# Fitting an antibody to a patch of mixed charge and hydrophobicity

How can one binder cover an exposed tryptophan and leucine while also satisfying the aspartates, arginine and backbone groups around them? Burying nonpolar surface is generally favorable, but polar groups stripped of water need new partners. That is the problem posed by this site on a resolvase/invertase-type recombinase catalytic domain-containing protein from Anaerolineae.

Target sequence: MDTKPLTSHEPARYRLLLQGRLSADWNDWLTDFVVAYEGEGQLVVTTITGTVRDQAGLFGLLSYVRDLGVPLIAVEWIN

Starting antibody Fv: VH: QVQLQQSGPELVRPGVSVKISCKGSGYTFTSYYTHWVKQSHAESLEWIGVIFNRIGKTNYNQKFKDKATMTVDISSSTAYLELARLTSEDSAIYYCAREEPGEVPMDYWGQGTLVTVSS VL: DIVMTQTPKFLLVSAGDKVTITCKASQSISDWLTWYQQKPGQSPKLLIYYASDRHTGVPDRFTGSGYGTDFTFTISTVQAEDLAVYFCQQDKSLPRTFGGGTKVEIK

Modelled complex:
């Protein structure tokens, strides 16, 4: 059993799920993350997976994604 | 009825600047990206860059970074392309095109604006 | 920049012929490939995106296929109104780049 509590000031791994295909048009902030695509046709989604430094880093990533205009479906903490 | 209506042809002297407009109608302008594309001749298309209409965030093809400036005016649903210090190599047709974030790429295009740089 | 090499540059065909156009990317672009049609005096029109997805209203005779570096666009039975220049474009990596175009004429 390898569970630990999430803290606000330690690195944490997250997966974001976005509707559709995130274009490469928008600069290198995601270079520390794995961007992948799942599904077919109109059901394609983009996953962004990686480690943020802390909770402020998470909200920074969320603000960046918001400013790309692609709908956010889910945010998941991964252990 | 989705429409991107561009400003008319420009005949200009070398060294001046021009500003091309692209008015979007029939869609929620602030929900879309606007792209700009240069066509120098029938077989030469080059991507200039993209702007997110809602926030004015841009990304340029490095080739055009010192030549082109993209802006938007949300209140008039209009995107602009400004071309600086024109030379004969800038003579081309310039297109705008829209893209819905995460969806279909460049699905509707403007009619094009011919820019002719005379010597 | 990813170079898109499009062949042939020119096709002269009869109505009813099959047209095949090839686009080769200088590195893998997965399926991030788009096909445009530009008729004389008109702006480009989206036909196929993500290598094989037909845009709304595009006739079934237009198809696309491919993955990675090698892509094919086909008009199964060409019609007189298909006289145009056809372009491929990648949007996997910046800058977005176009192929050199294929002019299709109907004799």
């Amino acid at each position: 059993m390898d569970t630990k509590p999430l803290t606000s000031h330690e690195p944490a791994r997250y997966r974001l799920l976005l509707q559709g295909r995130l274009s490469a048009d928008w600069n290198d902030w995601l270079t520390d993350f794995v961007v992948a695509y799942e599904g077919e046709g109109q059901l394609v989604v983009t996953t962004i997976t990686g480690t943020v430094r802390d909770q402020a880093g998470l909200f920074g990533l969320l603000s960046y994604v918001r400013d790309l205009g692609v709908p956010l479906i889910a945010v998941e903490w991964i252990n | 009825q989705v429409q991107l209506q561009q400003s008319g042809p420009e005949l200009v002297r070398p060294g001046v600047s021009v500003k091309i407009s692209c008015k979007g109608s029939g869609y929620t302008f602030t929900s879309y990206y606007t792209h700009w594309v240069k066509q120098s001749h029938a077989e030469s298309l080059e991507w200039i860059g993209v702007i997110f209409n809602r926030i004015g965030k841009t990304n340029y093809n490095q080739k055009f970074k010192d030549k082109a400036t993209m802006t938007v005016d949300i209140s008039s649903s209009t995107a602009y392309l400004e071309l600086a210090r024109l030379t004969s190599e800038d003579s081309a047709i310039y297109y705008c095109a829209r893209e819905e974030p995460g969806e279909v790429p460049m699905d509707y295009w403007g009619q094009g604006t011919l820019v002719t740089v005379s010597s | 920049d990813i170079v898109m090499t499009q062949t042939p540059k020119f096709l002269l065909v009869s109505a009813g012929d099959k047209v095949t156009i090839t686009c080769k990317a200088s590195q893998s672009i997965s399926d991030w490939l788009t096909w445009y049609q530009q008729k004389p005096g008109q702006s480009p029109k989206l036909l196929i995106y993500y290598a094989s997805d037909r845009h709304t209203g595009v006739p079934d005779r237009f198809t696309g296929s491919g993955y990675g570096t090698d892509f094919t666009f086909t008009i199964s039975t060409v019609q007189a109104e298909d006289l145009a220049v056809y372009f491929c474009q990648q949007d996997k990596s910046l800058p977005r780049t176009f192929g050199g175009g294929t002019k299709v004429e109907i004799k």

All structures and outcomes here are computed and would need testing at the bench. H: and L: mark the antibody's heavy and light chains, target residues have no prefix, and numbering is sequential along each chain.

Initially, the heavy chain meets W26 and the stretch from D67 to V70, while the light chain forms salt bridges with R21 and D25. Each design is built from and compared with the baseline, the best design so far.

## H:Y33L/H:F52A/H:I55F

What happens when H:Y33L/H:F52A/H:I55F redistributes the aromatic rings? The design scores below the baseline. Originally, H:Y33 and H:F52 both lie against W26 and L68, and H:I55 touches D67. Losing two rings may uncover that patch, but the new complex cannot be modelled reliably.

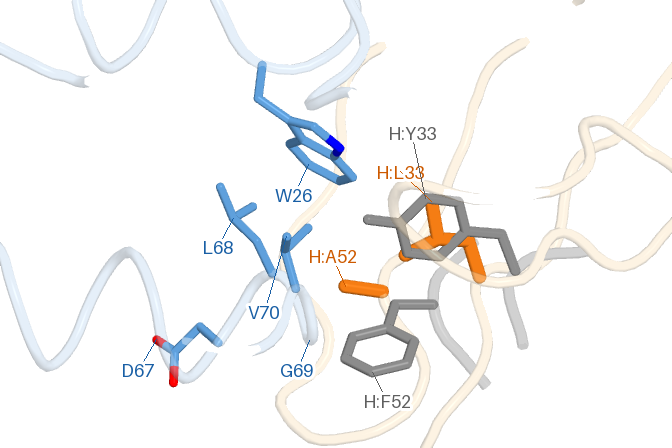
H:F52A and H:Y33L near W26, D67 and L68, with old side chains gray, new ones orange and target residues blue. The close-ups each come from a single predicted structure, whose polar contacts are dashed; some don't hold up in repeat predictions, and the text doesn't count them.

## H:Y33I/H:R54K/H:N59Y

How does H:Y33I/H:R54K/H:N59Y fare? It is predicted to diminish binding. Isoleucine cannot reproduce the hydrogen bonds from H:Y33 to W26 and the L68 backbone. H:N59 had bonded to the D25 backbone, while H:R54 had no stable contact. The new geometry is uncertain, and no single substitution can be blamed.

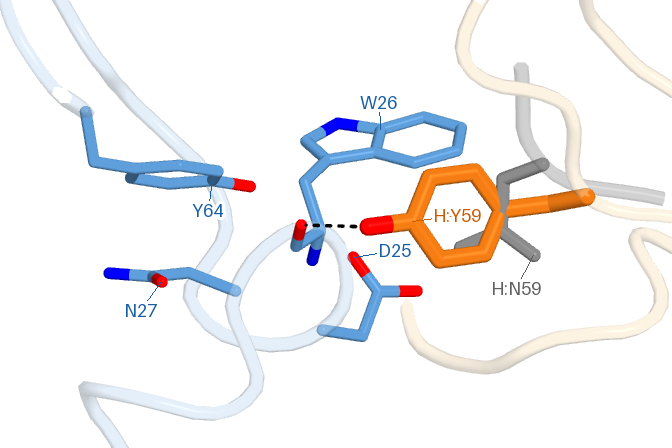
H:N59Y beside D25 and W26.

## H:Y33F

What if H:Y33F removes only the hydroxyl? The predicted effect is negative. Phenylalanine retains the ring that meets W26 and L68, so tyrosine's hydrogen bonding probably matters, although there is no dependable structure to confirm it.

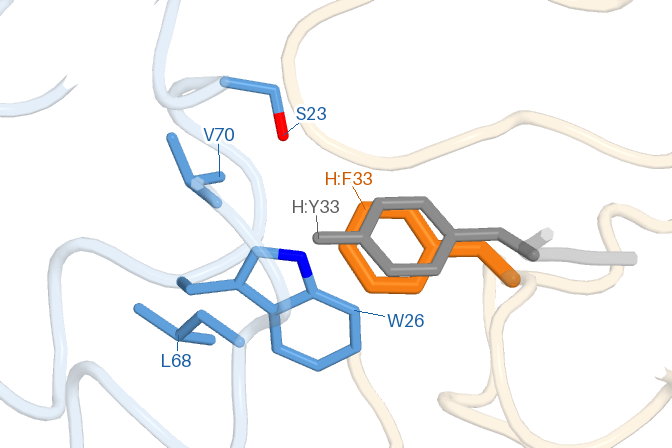
H:Y33F with W26 and L68.

## H:Y33R/L:Y50E

Can charges replace two tyrosines in H:Y33R/L:Y50E? This design scores far below the baseline. Glutamate might pair with R21, which L:Y50 rests against, but arginine brings a charge to nonpolar W26 and L68. That mismatch is plausible, though the new contacts are unresolved.

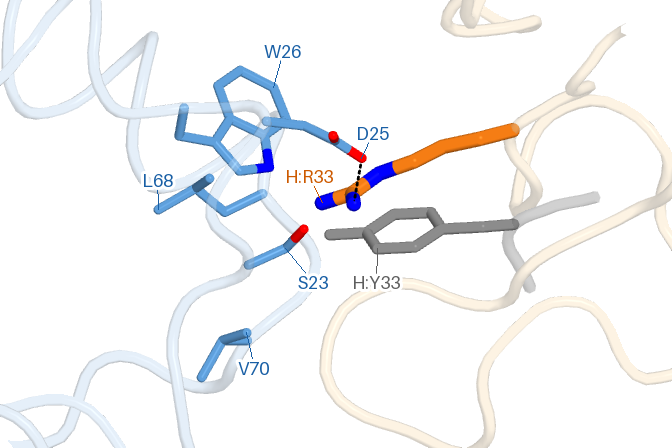
H:Y33R near D25, W26 and L68.

## H:N59D

What does H:N59D do beside an acidic target residue? The score is essentially unchanged, so the starting design stays. The hydrogen bond to the D25 backbone becomes a simple contact. Elsewhere, L:Y49 gains a bond to Q42 and L:R96 loses one to S23, so the changes may cancel.

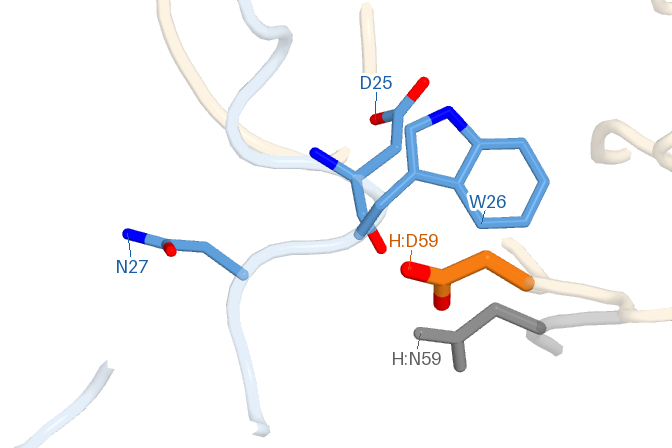
H:N59D next to D25, W26 and N27.

## H:R54L/H:I55N/H:V104P

What comes of altering two heavy-chain loops with H:R54L/H:I55N/H:V104P? It is predicted to boost binding greatly and becomes the baseline. In CDR-H2, H:N55 hydrogen-bonds to the D67 backbone where isoleucine only touched that residue, and position 54 still lacks a steady partner. In CDR-H3, H:P104 reaches R21 and S23, which valine did not. L:Y49 also bonds to Q42. The new bonds and a stiffer loop could all help, but the credit cannot be divided.

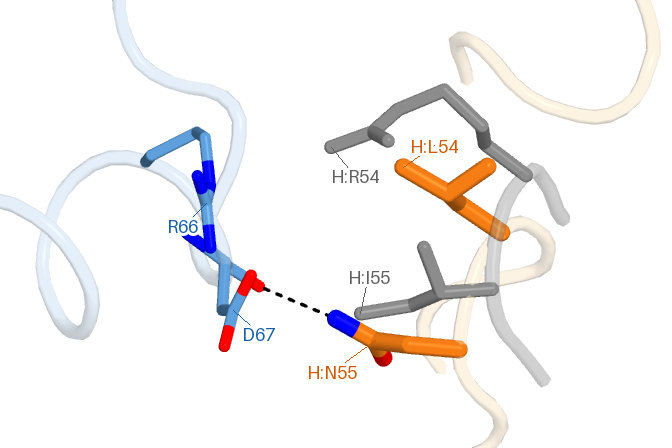
H:I55N and H:R54L near R66 and D67.

## H:Y33F/H:N59S/L:D31L

How does this baseline respond to H:Y33F/H:N59S/L:D31L? The result is far inferior by the score. It removes the hydroxyl serving W26 and L68, shortens a D25 partner and eliminates the charge paired with R21. These polar losses may add up, though the binder's placement is uncertain.

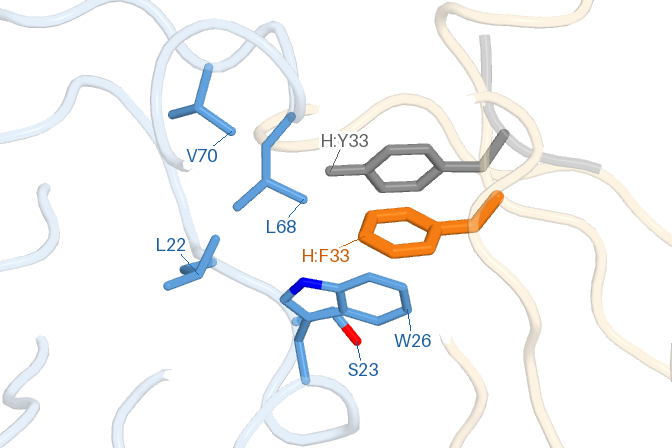
H:Y33F among S23, W26, L68 and V70.

## H:P104S

Does H:P104S, which removes proline's ring, make a difference? It scores about level, and proline stays. Serine gives up the R21 and S23 contacts, while L:W32 meets S23, L:L94 meets A24 and H:N59 meets W26, perhaps compensating.

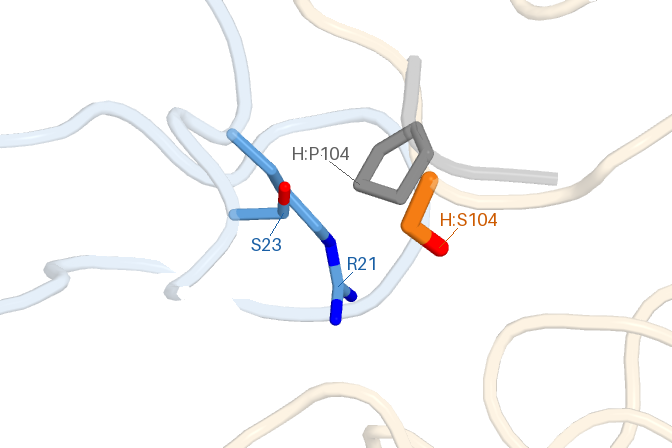
H:P104S with R21 and S23.

## L:R96T

What follows from L:R96T in CDR-L3? Predicted binding diminishes. Arginine forms a salt bridge with D25, whereas threonine makes no lasting contact, and H:W47 and H:V50 also lose touch with D25. The acidic H:E99 no longer sits near D25, but that relief apparently does not repay the losses.

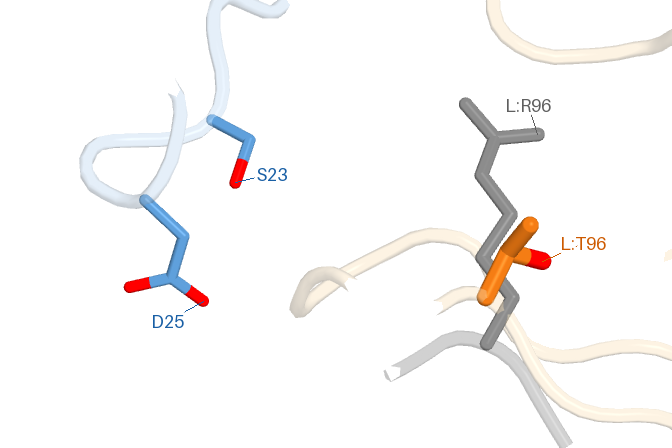
L:R96T near S23 and D25.

## L:L94S

And L:L94S, in the same loop? It scores above the baseline and is carried forward. Leucine merely leans on D25, while serine hydrogen-bonds to it. A small hydroxyl is probably a better neighbor for a carboxylate than a bulky hydrocarbon is.

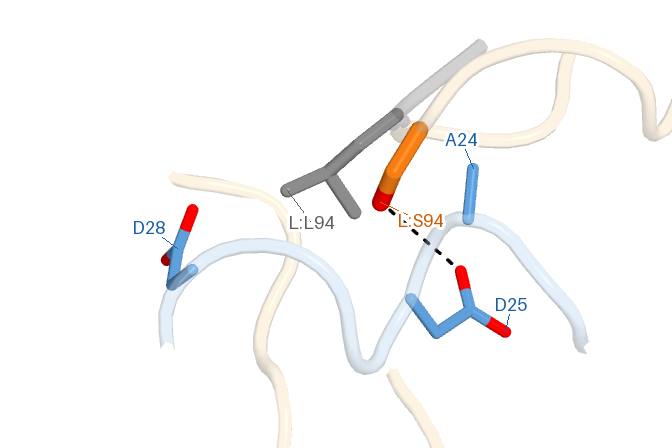
L:L94S beside A24, D25 and D28.

## L:D53T/L:K92V

What does removing two charges through L:D53T/L:K92V do? The predicted effect is strongly negative. Position 53 loses its hydrogen bond to Q42, while position 92 only grazes the target before and after. R21 leaves L:D31 and L:Y50 for L:D91, and the L:S94 bond to D25 disappears. The cost may lie in this wider rearrangement.

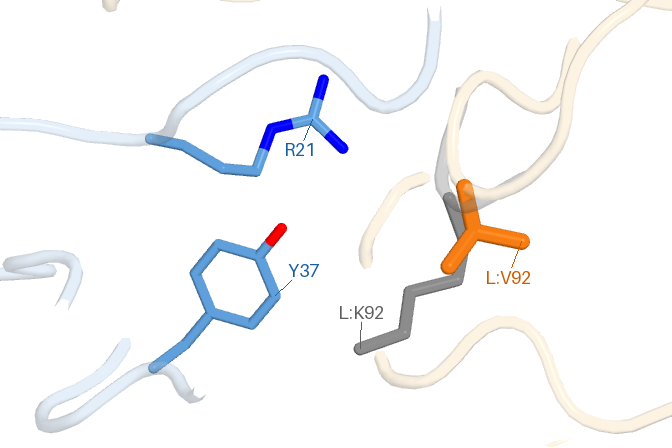
L:K92V with R21 and Y37.

## H:K57M

Does an uncharged side chain, H:K57M, suit the area around W26? The score hardly moves, and lysine stays. Methionine keeps the W26 contact and adds W29 and D67, but L:S94 loses its bond to D25, possibly offsetting the extra packing.

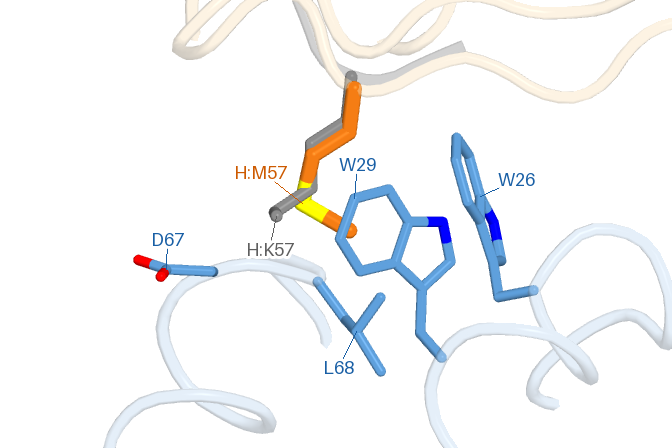
H:K57M near W26, W29 and D67.

## L:Y50D

What if L:Y50D offers R21 an acid in place of a ring? The design is inferior by the score. Aspartate forms a salt bridge but gives up tyrosine's packing against R21, G41 and Q42. R21 also trades L:D31 for L:D91, and the L:S94 bond is lost. Added charge pairing seems not to replace those contacts.

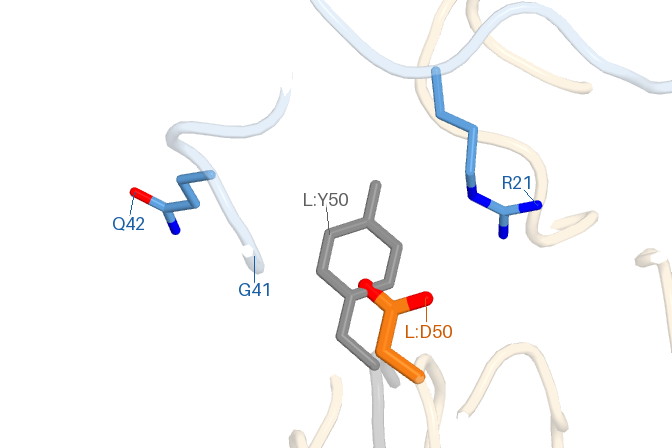
L:Y50D beside R21, G41 and Q42.

## H:F52N/H:K57M

How does methionine behave in the pair H:F52N/H:K57M? The predicted effect is positive, and both join the baseline. H:F52 lay against D67, L68 and G69, whereas asparagine touches W26 and bonds to the D67 backbone, taking over from H:N55. H:M57 extends from W26 to W29 and Y64, and H:L54 reaches D67. H:Y33 loses its bond to W26 but keeps the one to L68. Since H:K57M alone was neutral, the gain probably depends on asparagine, by itself or in partnership.

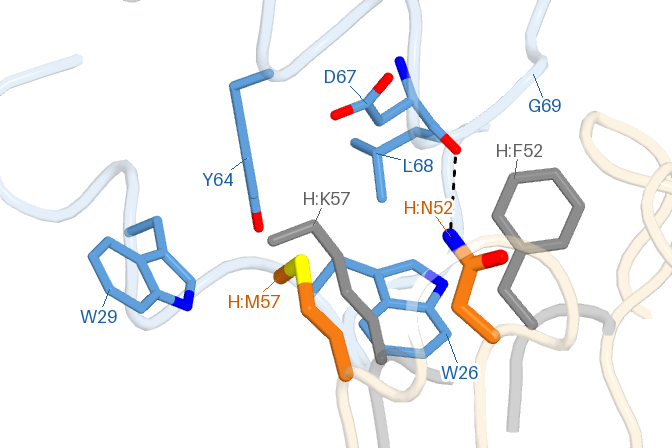
H:F52N and H:K57M with W26, W29, Y64 and D67.

## L:D53T

What does L:D53T do alone? It scores about the same and is not kept. Threonine rests against Q42, which aspartate now only brushes. This casts suspicion on L:K92V in the earlier pair, though L:D53 then had a hydrogen bond to lose.

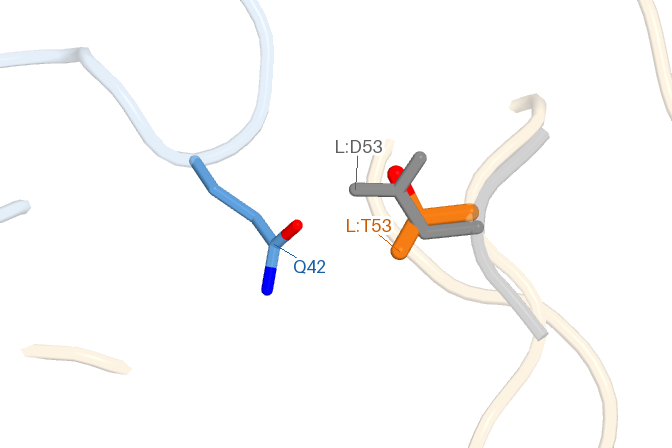
L:D53T next to Q42.

## H:P104T

How does a branched side chain fare in H:P104T? It scores below the baseline. Proline's R21 contact vanishes, as do those of H:P101 with V70, L:Y50 with Q42 and L:S94 with D25, although H:Y33 regains its W26 bond. Serine was tolerated on an earlier baseline, so branching or the changed surroundings may be responsible.

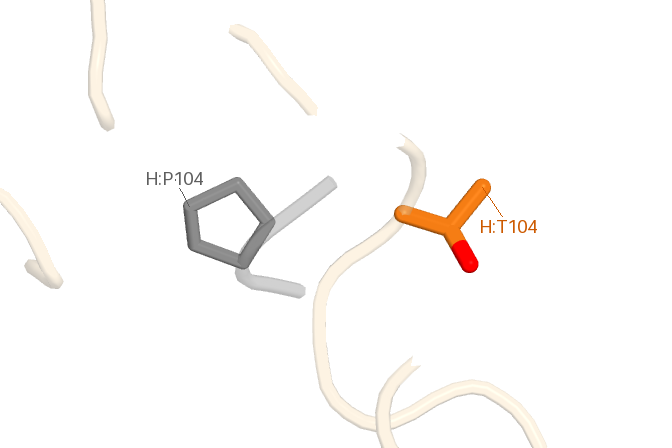
H:P104T, with the old binder superimposed on the new pose.

## H:Y33D/L:S94A

What results from the smaller side chains of H:Y33D/L:S94A? Predicted binding diminishes sharply. Aspartate scarcely reaches W26 and loses both the packing and the backbone bond at L68, while alanine cannot hydrogen-bond to D25. Both losses may contribute.

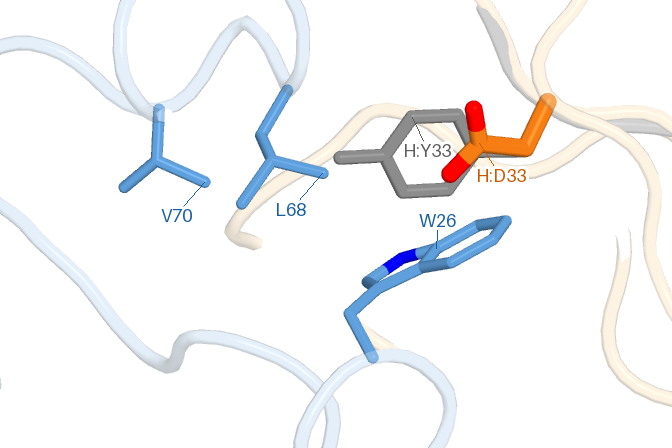
H:Y33D near W26, L68 and V70.

## H:Y33T/H:N59D/L:S93D

Where does H:Y33T/H:N59D/L:S93D land? It scores far below the baseline. Threonine only skims W26 and leaves L68. H:D59 loses asparagine's backbone bond and sits near the like charges of D25 and D28, while position 93 stays marginal at A24. Because H:N59D alone was neutral earlier, losing tyrosine is the likelier cause, perhaps compounded by repulsion.

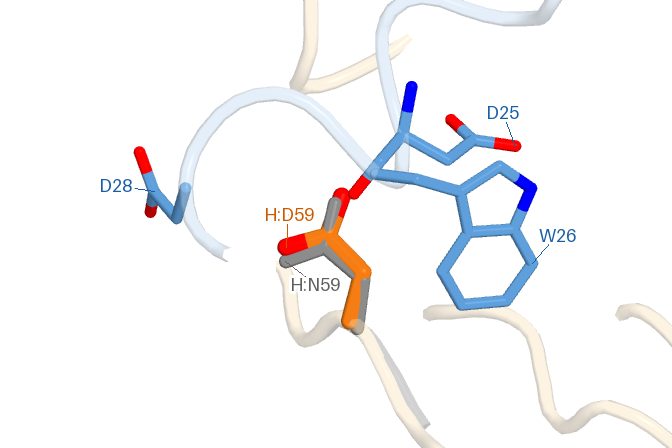
H:N59D among D25, W26 and D28.

## What the target asks of a binder

The best design combines H:F52N/H:R54L/H:I55N/H:K57M/H:V104P/L:L94S. It scores far above the start, and its interface is predicted with confidence.

Its sequence: VH: QVQLQQSGPELVRPGVSVKISCKGSGYTFTSYYTHWVKQSHAESLEWIGVINNLNGMTNYNQKFKDKATMTVDISSSTAYLELARLTSEDSAIYYCAREEPGEPPMDYWGQGTLVTVSS VL: DIVMTQTPKFLLVSAGDKVTITCKASQSISDWLTWYQQKPGQSPKLLIYYASDRHTGVPDRFTGSGYGTDFTFTISTVQAEDLAVYFCQQDKSSPRTFGGGTKVEIK

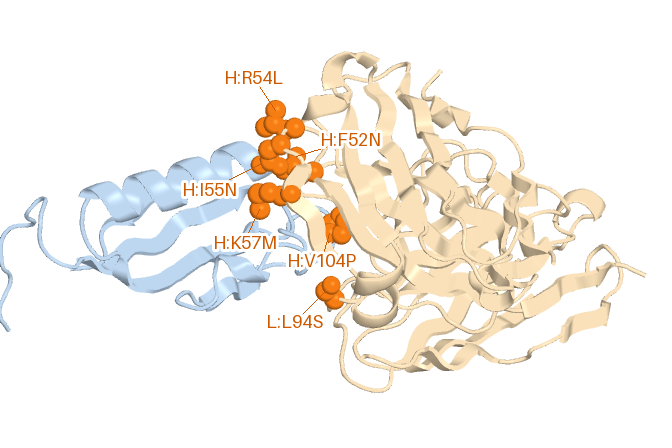
The whole final complex, with the target pale blue, the binder pale orange and side chains that differ from the start as orange spheres.

At W26 and L68, the predictions favor tyrosine at H:33, whose ring covers nonpolar surface while its hydroxyl reaches the backbone. Every design replacing it scores lower. Nearby, they favor a small hydrogen-bonding amide at H:52 for the D67 backbone, together with flexible, nonpolar H:M57 across W26, W29 and Y64.

Around D25, they favor a positive charge at L:96 and a small hydroxyl at L:94. Around R21, the preferred arrangement combines the rings of L:W32 and L:Y50, the acid L:D31, the H:G102 backbone and proline at H:104.

The predictions argue against trading H:Y33 or L:Y50 for a charge, removing the polar partners of D25, and placing threonine at H:104. They also favor judging each new contact by what it displaces elsewhere in the interface.